Student: What is the target?

Tutor: A DUF596 domain-containing protein from Pasteurella testudinis, possibly just one domain of it. Its site combines hydrophobic and aromatic side chains on helices with charged loops.

Student: The target sequence is MKKIKMDILAKSKGRTFIFLFNYFQQSYGCIEDNPRIKDLFLDFIVELMDKGELRLAYKGEYLIGSHREQVDTLKKAWPTHYNEDDPLFDIDNLWWYAYAPAGPVWIYENGDLIWECPA

The starting 83-residue minibinder is SEEEAKASEKRLDDLATRGIKAVGAGNAKEAKKAMQEVIAELKIFKKLAKTPFNKEFVKGFIPIAERAGKKAGLSSEELKKLQ

In silico complex, binder last:
């Protein structure tokens, strides 16, 4: 994994995805300026799942399917446009915090888990 | 202690989530109450945040809380307390 991605992971592991996405945008560009950022970020989540850094879960239950299939759940739910009047459509911030239909369960080398998925 | 900081961080996450969902549901009273409680809890977390990792949380959380607090109807004076 590239050094930039390792730095993003190190700053974010143990927290909700909003921190991972915020640091990702600092390195790869803001969602407003780079529409590809959504797919690049979702690819990063798949990479982290493939490397055993996290699993996806919602309300205490792991998501089912391949890693790509699980991340596609996030893609389908992620709003396509910004609307500052509605936090459901605050696509770069509040949506991840409150409305995303899955979040991380972080996996540590000693077997410890940190559940940061939506409750 | 690190355990206290982790518990405070969880309370911040829970309160902010309640505030944001209350904004989306049109519940102005609950939204404002939750975000006022975020202000109070963030003061506690700042005192507990001794590690670089916890200080990074404060740095990343403040803009989120400002955005949510504005939508929840916090005054400019209340929003300044997040700093």

How do we judge mutations?

Tutor: Each design is compared with the baseline, the best so far. All structures and outcomes are computed, not measured. Mutated residues are always the binder's, and the partners they touch are the target's.

Student: What about valine in place of Phe57, proline in place of Arg67 and tyrosine in place of Lys71, all in helix 3?

Tutor: Phe57 rests on Arg15 and Phe19, Arg67 salt-bridges Asp90 and Asp92, and Lys71 hydrogen-bonds to Glu84's backbone. The design ranks far worse, with no reliable docking. Proline may disrupt the helix, but any of the three could be responsible.

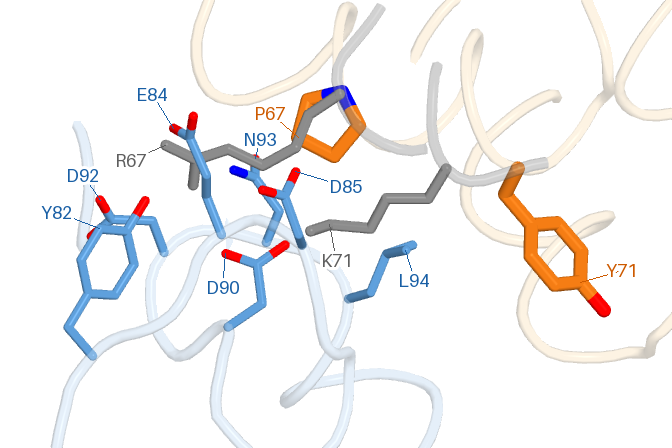
Proline in place of Arg67 and tyrosine in place of Lys71 near target Glu84, Asp90 and Asp92, with old side chains gray, new orange and target residues blue. These views use one predicted model apiece and draw its polar contacts as dashes; the discussion ignores those that don't recur across predictions.

Student: Isoleucine in place of Phe53, with tyrosines in place of Ile64 and Ala68?

Tutor: These touch Arg15, Ile18 and Tyr97, and Leu94, respectively. The combination is predicted to be very harmful, and its placement is uncertain. Two added rings may crowd the interface.

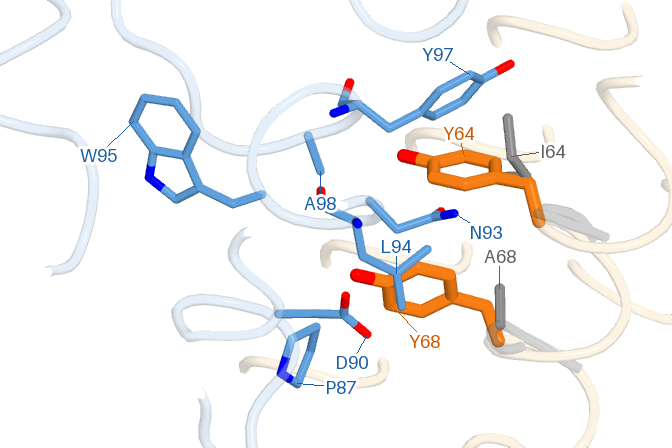
Tyrosines in place of Ile64 and Ala68, overlaid on the baseline pose near target Leu94 and Tyr97.

Student: Asparagine in place of Asp13, in helix 1?

Tutor: Asp13 hydrogen-bonds to Tyr97, close to the similarly charged Glu116. The mutation is predicted to be harmless, but no improvement, so the baseline stays. Asparagine keeps the bond and removes the charge, while binder Arg67 loses its Asp92 bridge.

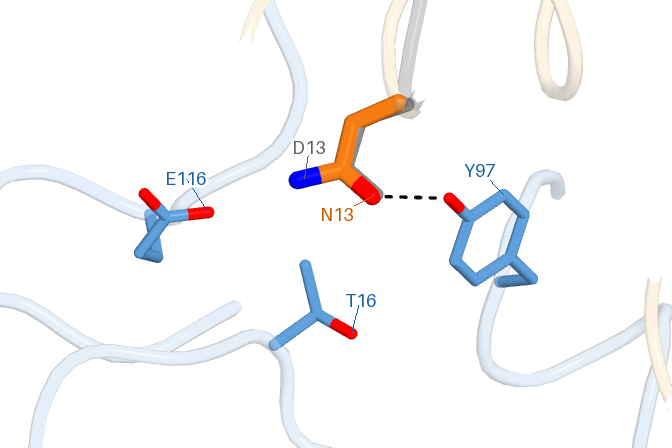
Asparagine in place of Asp13, near target Tyr97 and Glu116.

Student: That mutation again, plus phenylalanine in place of Lys21 and glutamate in place of Ile64?

Tutor: Lys21 lies against Ala98, and Ile64 against Ile18 and Tyr97. This greatly underperforms in silico, with no trustworthy arrangement. Asparagine alone is tolerated, so I suspect the others, particularly a charge on that hydrophobic patch.

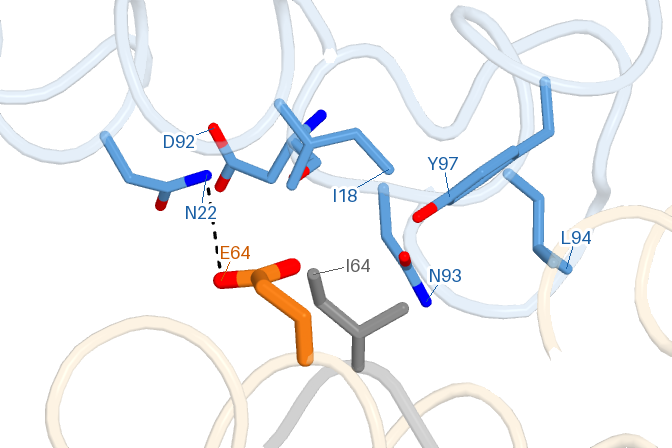
Glutamate in place of Ile64, near target Ile18 and Tyr97.

Student: Asparagine in place of Asp13, serine in place of Thr17 and tyrosine in place of Phe53?

Tutor: Thr17 grazes Tyr97 and Ala98, while Phe53 leans on Arg15 and bonds to it through the backbone. The design ranks better, and all three enter the baseline. Tyr53 keeps those contacts and adds a hydrogen bond to Lys13's backbone, a plausible contribution that isn't isolated here.

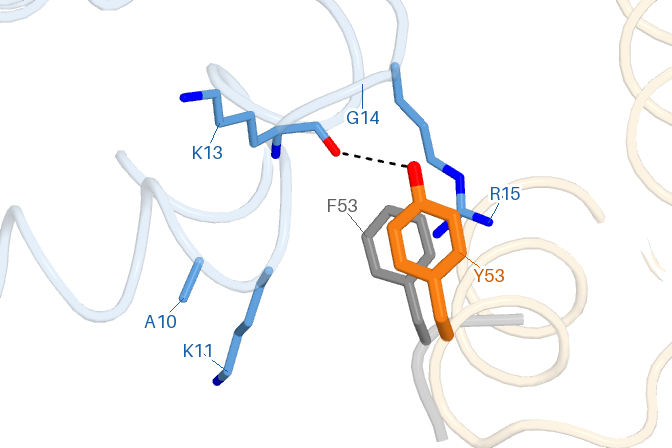
Tyrosine in place of Phe53, near target Lys13 and Arg15.

Student: Glutamine in place of Tyr53?

Tutor: Tyr53 touches both Lys13 and Arg15. Replacing it is predicted to diminish binding. Glutamine retains only the backbone bond to Arg15, suggesting that the ring's packing and the hydroxyl's reach matter.

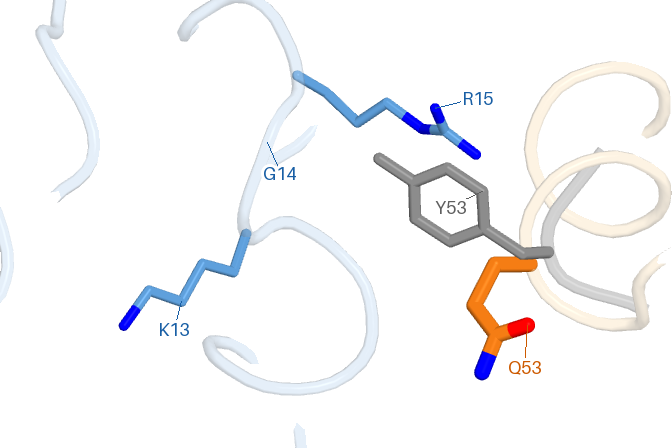
Glutamine in place of Tyr53, near target Lys13 and Arg15.

Student: Valine in place of Ile39, isoleucine in place of Gly60 and lysine in place of Arg67?

Tutor: Ile39, in helix 2, has no lasting target contact, Gly60 skims Phe19, and Arg67 bridges to Asp90 beside Asn93 and Leu94. The trio is predicted to stabilize the complex and is carried forward. Lys67 preserves the bridge, and Ile60 meets Phe19, Asn22 and Tyr23. Filling that space may help, as may replacing a flexible glycine in a helix, though the credit can't be divided.

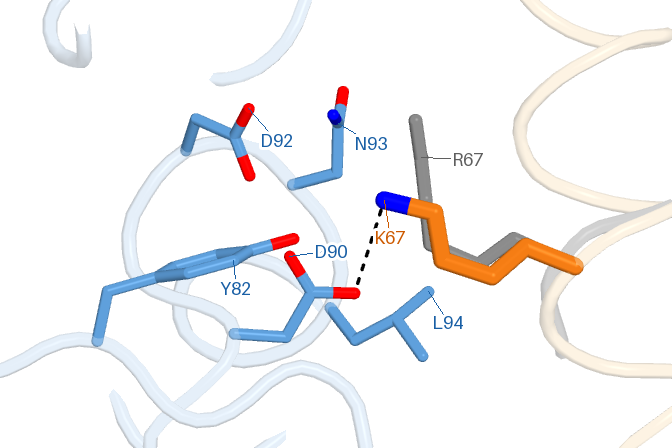
Lysine in place of Arg67, near target Asp90 and Leu94.

Student: Glutamate in place of Phe57?

Tutor: That ring lies against Arg15 and Phe19. This single mutation is predicted to be very harmful. Both contacts vanish, and the new negative charge sits near Glu116, so lost packing and repulsion probably combine.

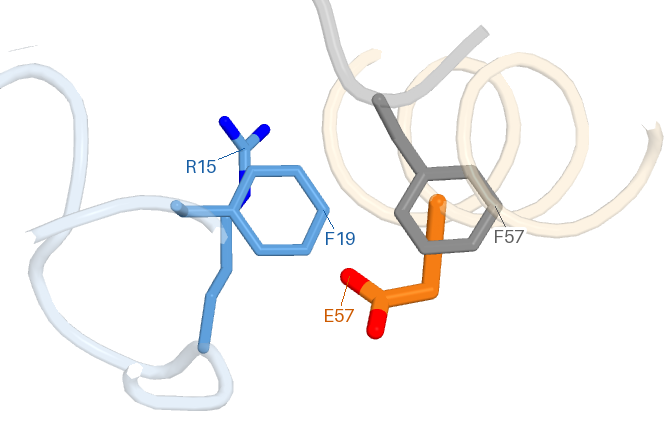
Glutamate in place of Phe57, near target Arg15 and Phe19.

Student: Glutamine in place of Glu56?

Tutor: Glu56 hydrogen-bonds to Tyr23. The design ranks about level, leaving the baseline unchanged. Glutamine only brushes Lys11, Arg15 and Tyr23, so that bond seems dispensable.

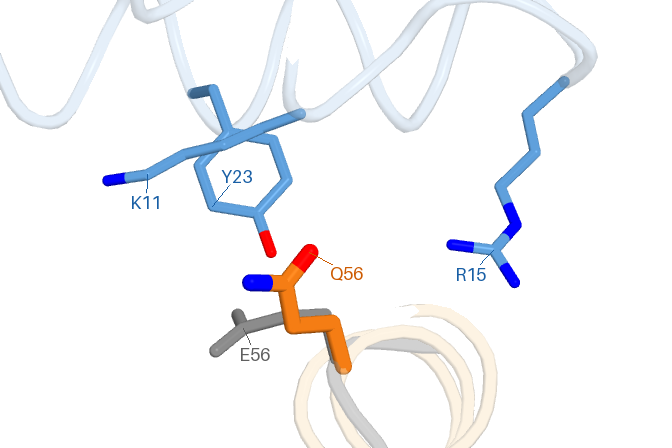
Glutamine in place of Glu56, near target Lys11, Arg15 and Tyr23.

Student: Isoleucines in place of Glu9 and Val23, with threonine in place of Phe57?

Tutor: Glu9 salt-bridges Arg15, Val23 touches Pro87, and Phe57 covers Arg15 and Phe19. Together these are predicted to diminish binding sharply. Ile23 still reaches Pro87, but Ile9 loses contact and Thr57 hardly meets Arg15. Weakening two holds on that arginine is the likely cost.

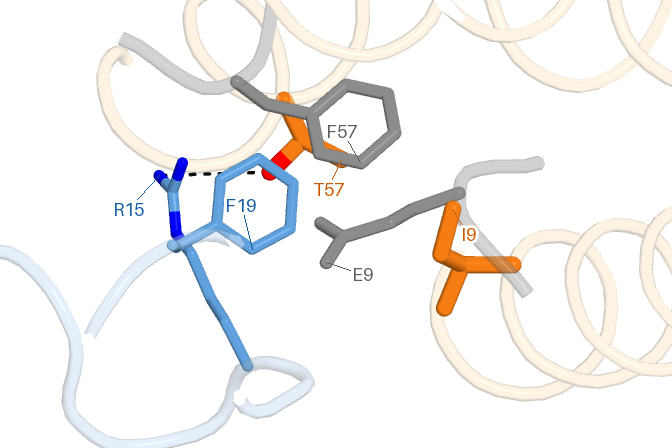
Threonine in place of Phe57 and isoleucine in place of Glu9, near target Arg15 and Phe19.

Student: Asparagine in place of Glu9, histidine in place of Ser17 and methionine in place of Lys71?

Tutor: Glu9 pairs with Arg15, while Ser17 and Lys71 bond to the backbones of Tyr97 and Glu84. The design ranks far worse. His17 keeps its bond, Asn9 offers Arg15 only a neutral hydrogen bond, and Met71 trades its bond for packing against Asp85 and Pro87. Losing charges that complement the target may be the cause.

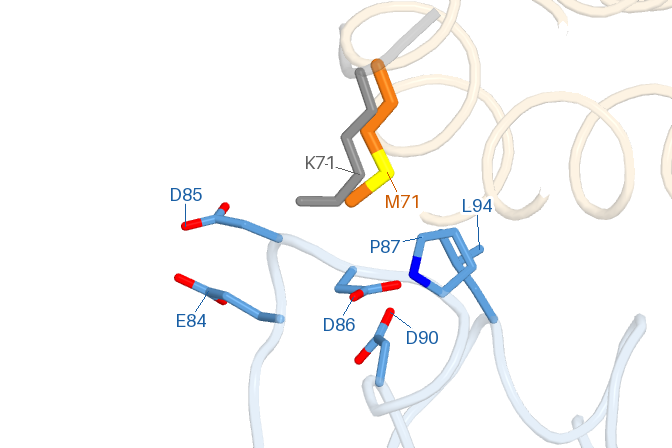
Methionine in place of Lys71, near target Glu84, Asp85 and Pro87.

Student: Arginine in place of Glu9?

Tutor: Glu9 lies along Arg15, forming their salt bridge. The charge reversal underperforms in silico. Arg9 finds no stable partner, and binder Phe57 also loses Arg15, consistent with this spot favoring an acid.

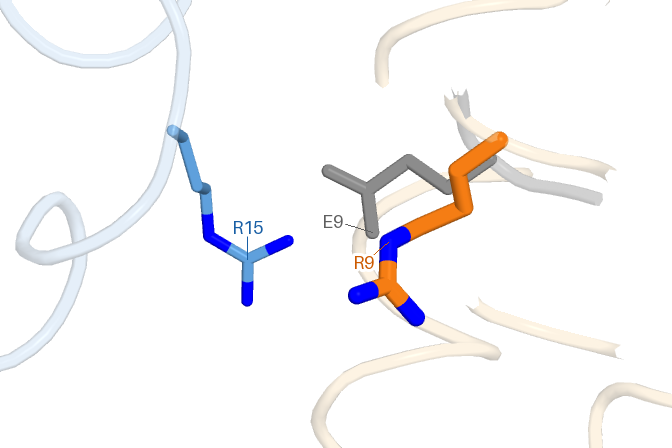
Arginine in place of Glu9, near target Arg15.

Student: Glutamate in place of Tyr53?

Tutor: Tyr53 bonds to Lys13's backbone and rests on Arg15. The mutation is predicted to be harmful. Like glutamine, glutamate keeps just the backbone bond to Arg15. Even beside basic residues, charge apparently can't substitute for tyrosine's fit.

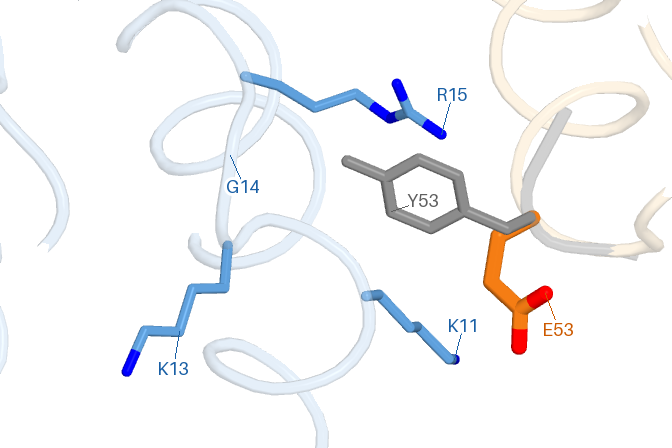
Glutamate in place of Tyr53, near target Lys13 and Arg15.

Student: Tryptophan in place of Phe57, serine in place of Ile60 and phenylalanine in place of Ile64?

Tutor: Phe57 contacts Arg15 and Phe19; Ile60 contacts Phe19, Asn22 and Tyr23; Ile64 contacts Asn93 and Tyr97. This is predicted to destabilize the complex greatly. Yet Trp57 keeps its partners, Ser60 hydrogen-bonds to Tyr23, and Phe64 adds Ile18 and Asn22. Binder Asn13 loses its Tyr97 bond, but the contacts don't explain so large a drop.

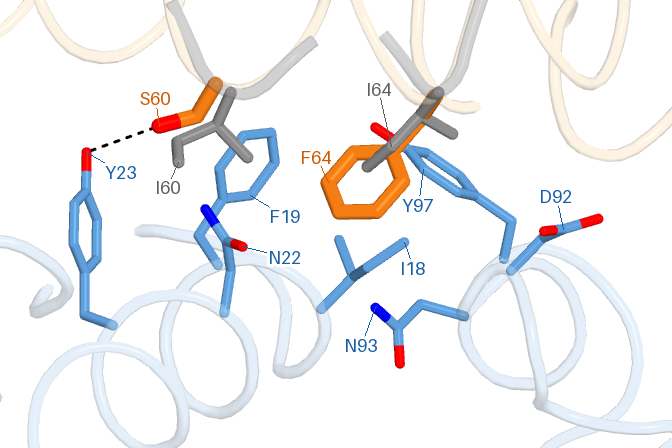
Phenylalanine in place of Ile64 and serine in place of Ile60, near target Phe19, Tyr23 and Tyr97.

Student: Arginine in place of Lys6, in helix 1?

Tutor: Lys6 bonds to Gly14's backbone and salt-bridges Glu116. The mutation is predicted to boost binding and joins the baseline. Arg6 loses both interactions and merely grazes Ile114, so its own contacts don't explain the gain. Helix 1 may settle differently, since binder Lys10 now bonds to Trp115's backbone and binder Ser17 rests against Tyr97.

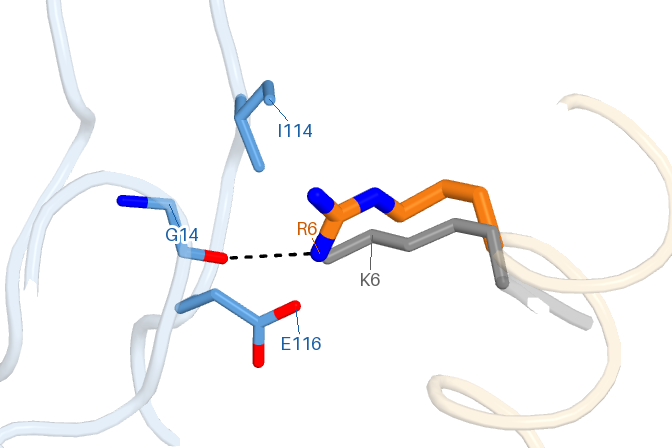
Arginine in place of Lys6, near target Gly14, Ile114 and Glu116.

Student: Leucine in place of Asn13, tyrosine in place of Ala16 and leucine in place of Tyr53?

Tutor: Asn13 hydrogen-bonds to Tyr97 and Glu116, Ala16 nestles against Tyr97, and Tyr53 holds Lys13 and Arg15. The design ranks far worse, with no dependable binding geometry. Lost hydrogen bonds or crowding at Tyr97 could be responsible.

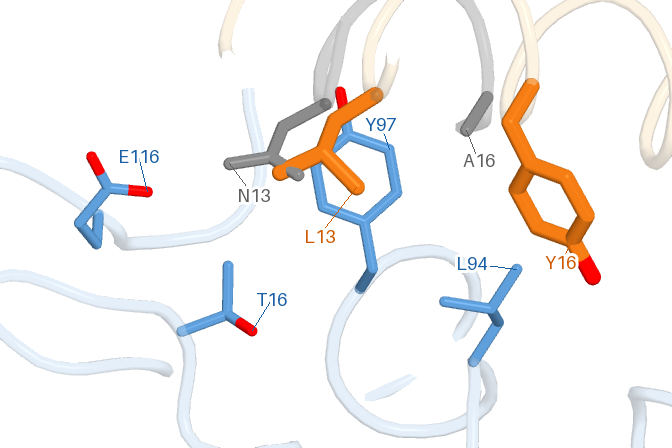
Leucine in place of Asn13 and tyrosine in place of Ala16, near target Tyr97 and Glu116.

Student: Which design is best overall?

Tutor: The one that introduces Arg6, keeping Asn13, Ser17, Val39, Tyr53, Ile60 and Lys67. It ranks far better than the start, with a confidently predicted interface.

Its sequence is SEEEARASEKRLNDLASRGIKAVGAGNAKEAKKAMQEVVAELKIFKKLAKTPYNKEFVKIFIPIAEKAGKKAGLSSEELKKLQ

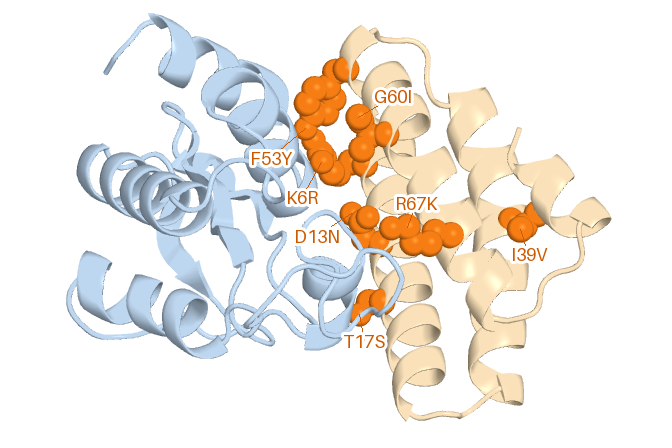
The final complex, with target pale blue, binder pale orange and side chains differing from the start as orange spheres.

Student: So what does this target want?

Tutor: The predictions favor surrounding target Arg15 with an acid at binder position 9 and aromatic rings at 53 and 57, with Tyr53 also reaching target Lys13's backbone. They prefer arginine to lysine at 6, while Glu56's charge seems optional.

With less direct evidence, they favor compact binder residues at 13, 16 and 17 beside target Tyr97, with 13 able to hydrogen-bond. Binder isoleucines at 20, 60 and 64 cover the hydrophobic patch from target Ile18 and Phe19 to Leu94 and Tyr97, and lysines at 67 and 71 face the target's acidic loop.

They disfavor a positive charge at 9, glutamate at 57, and glutamine or glutamate at 53. Proline in helix 3, a charge at 64 and bulky rings at 16, 64 or 68 also look risky, though these appear only in combined mutations.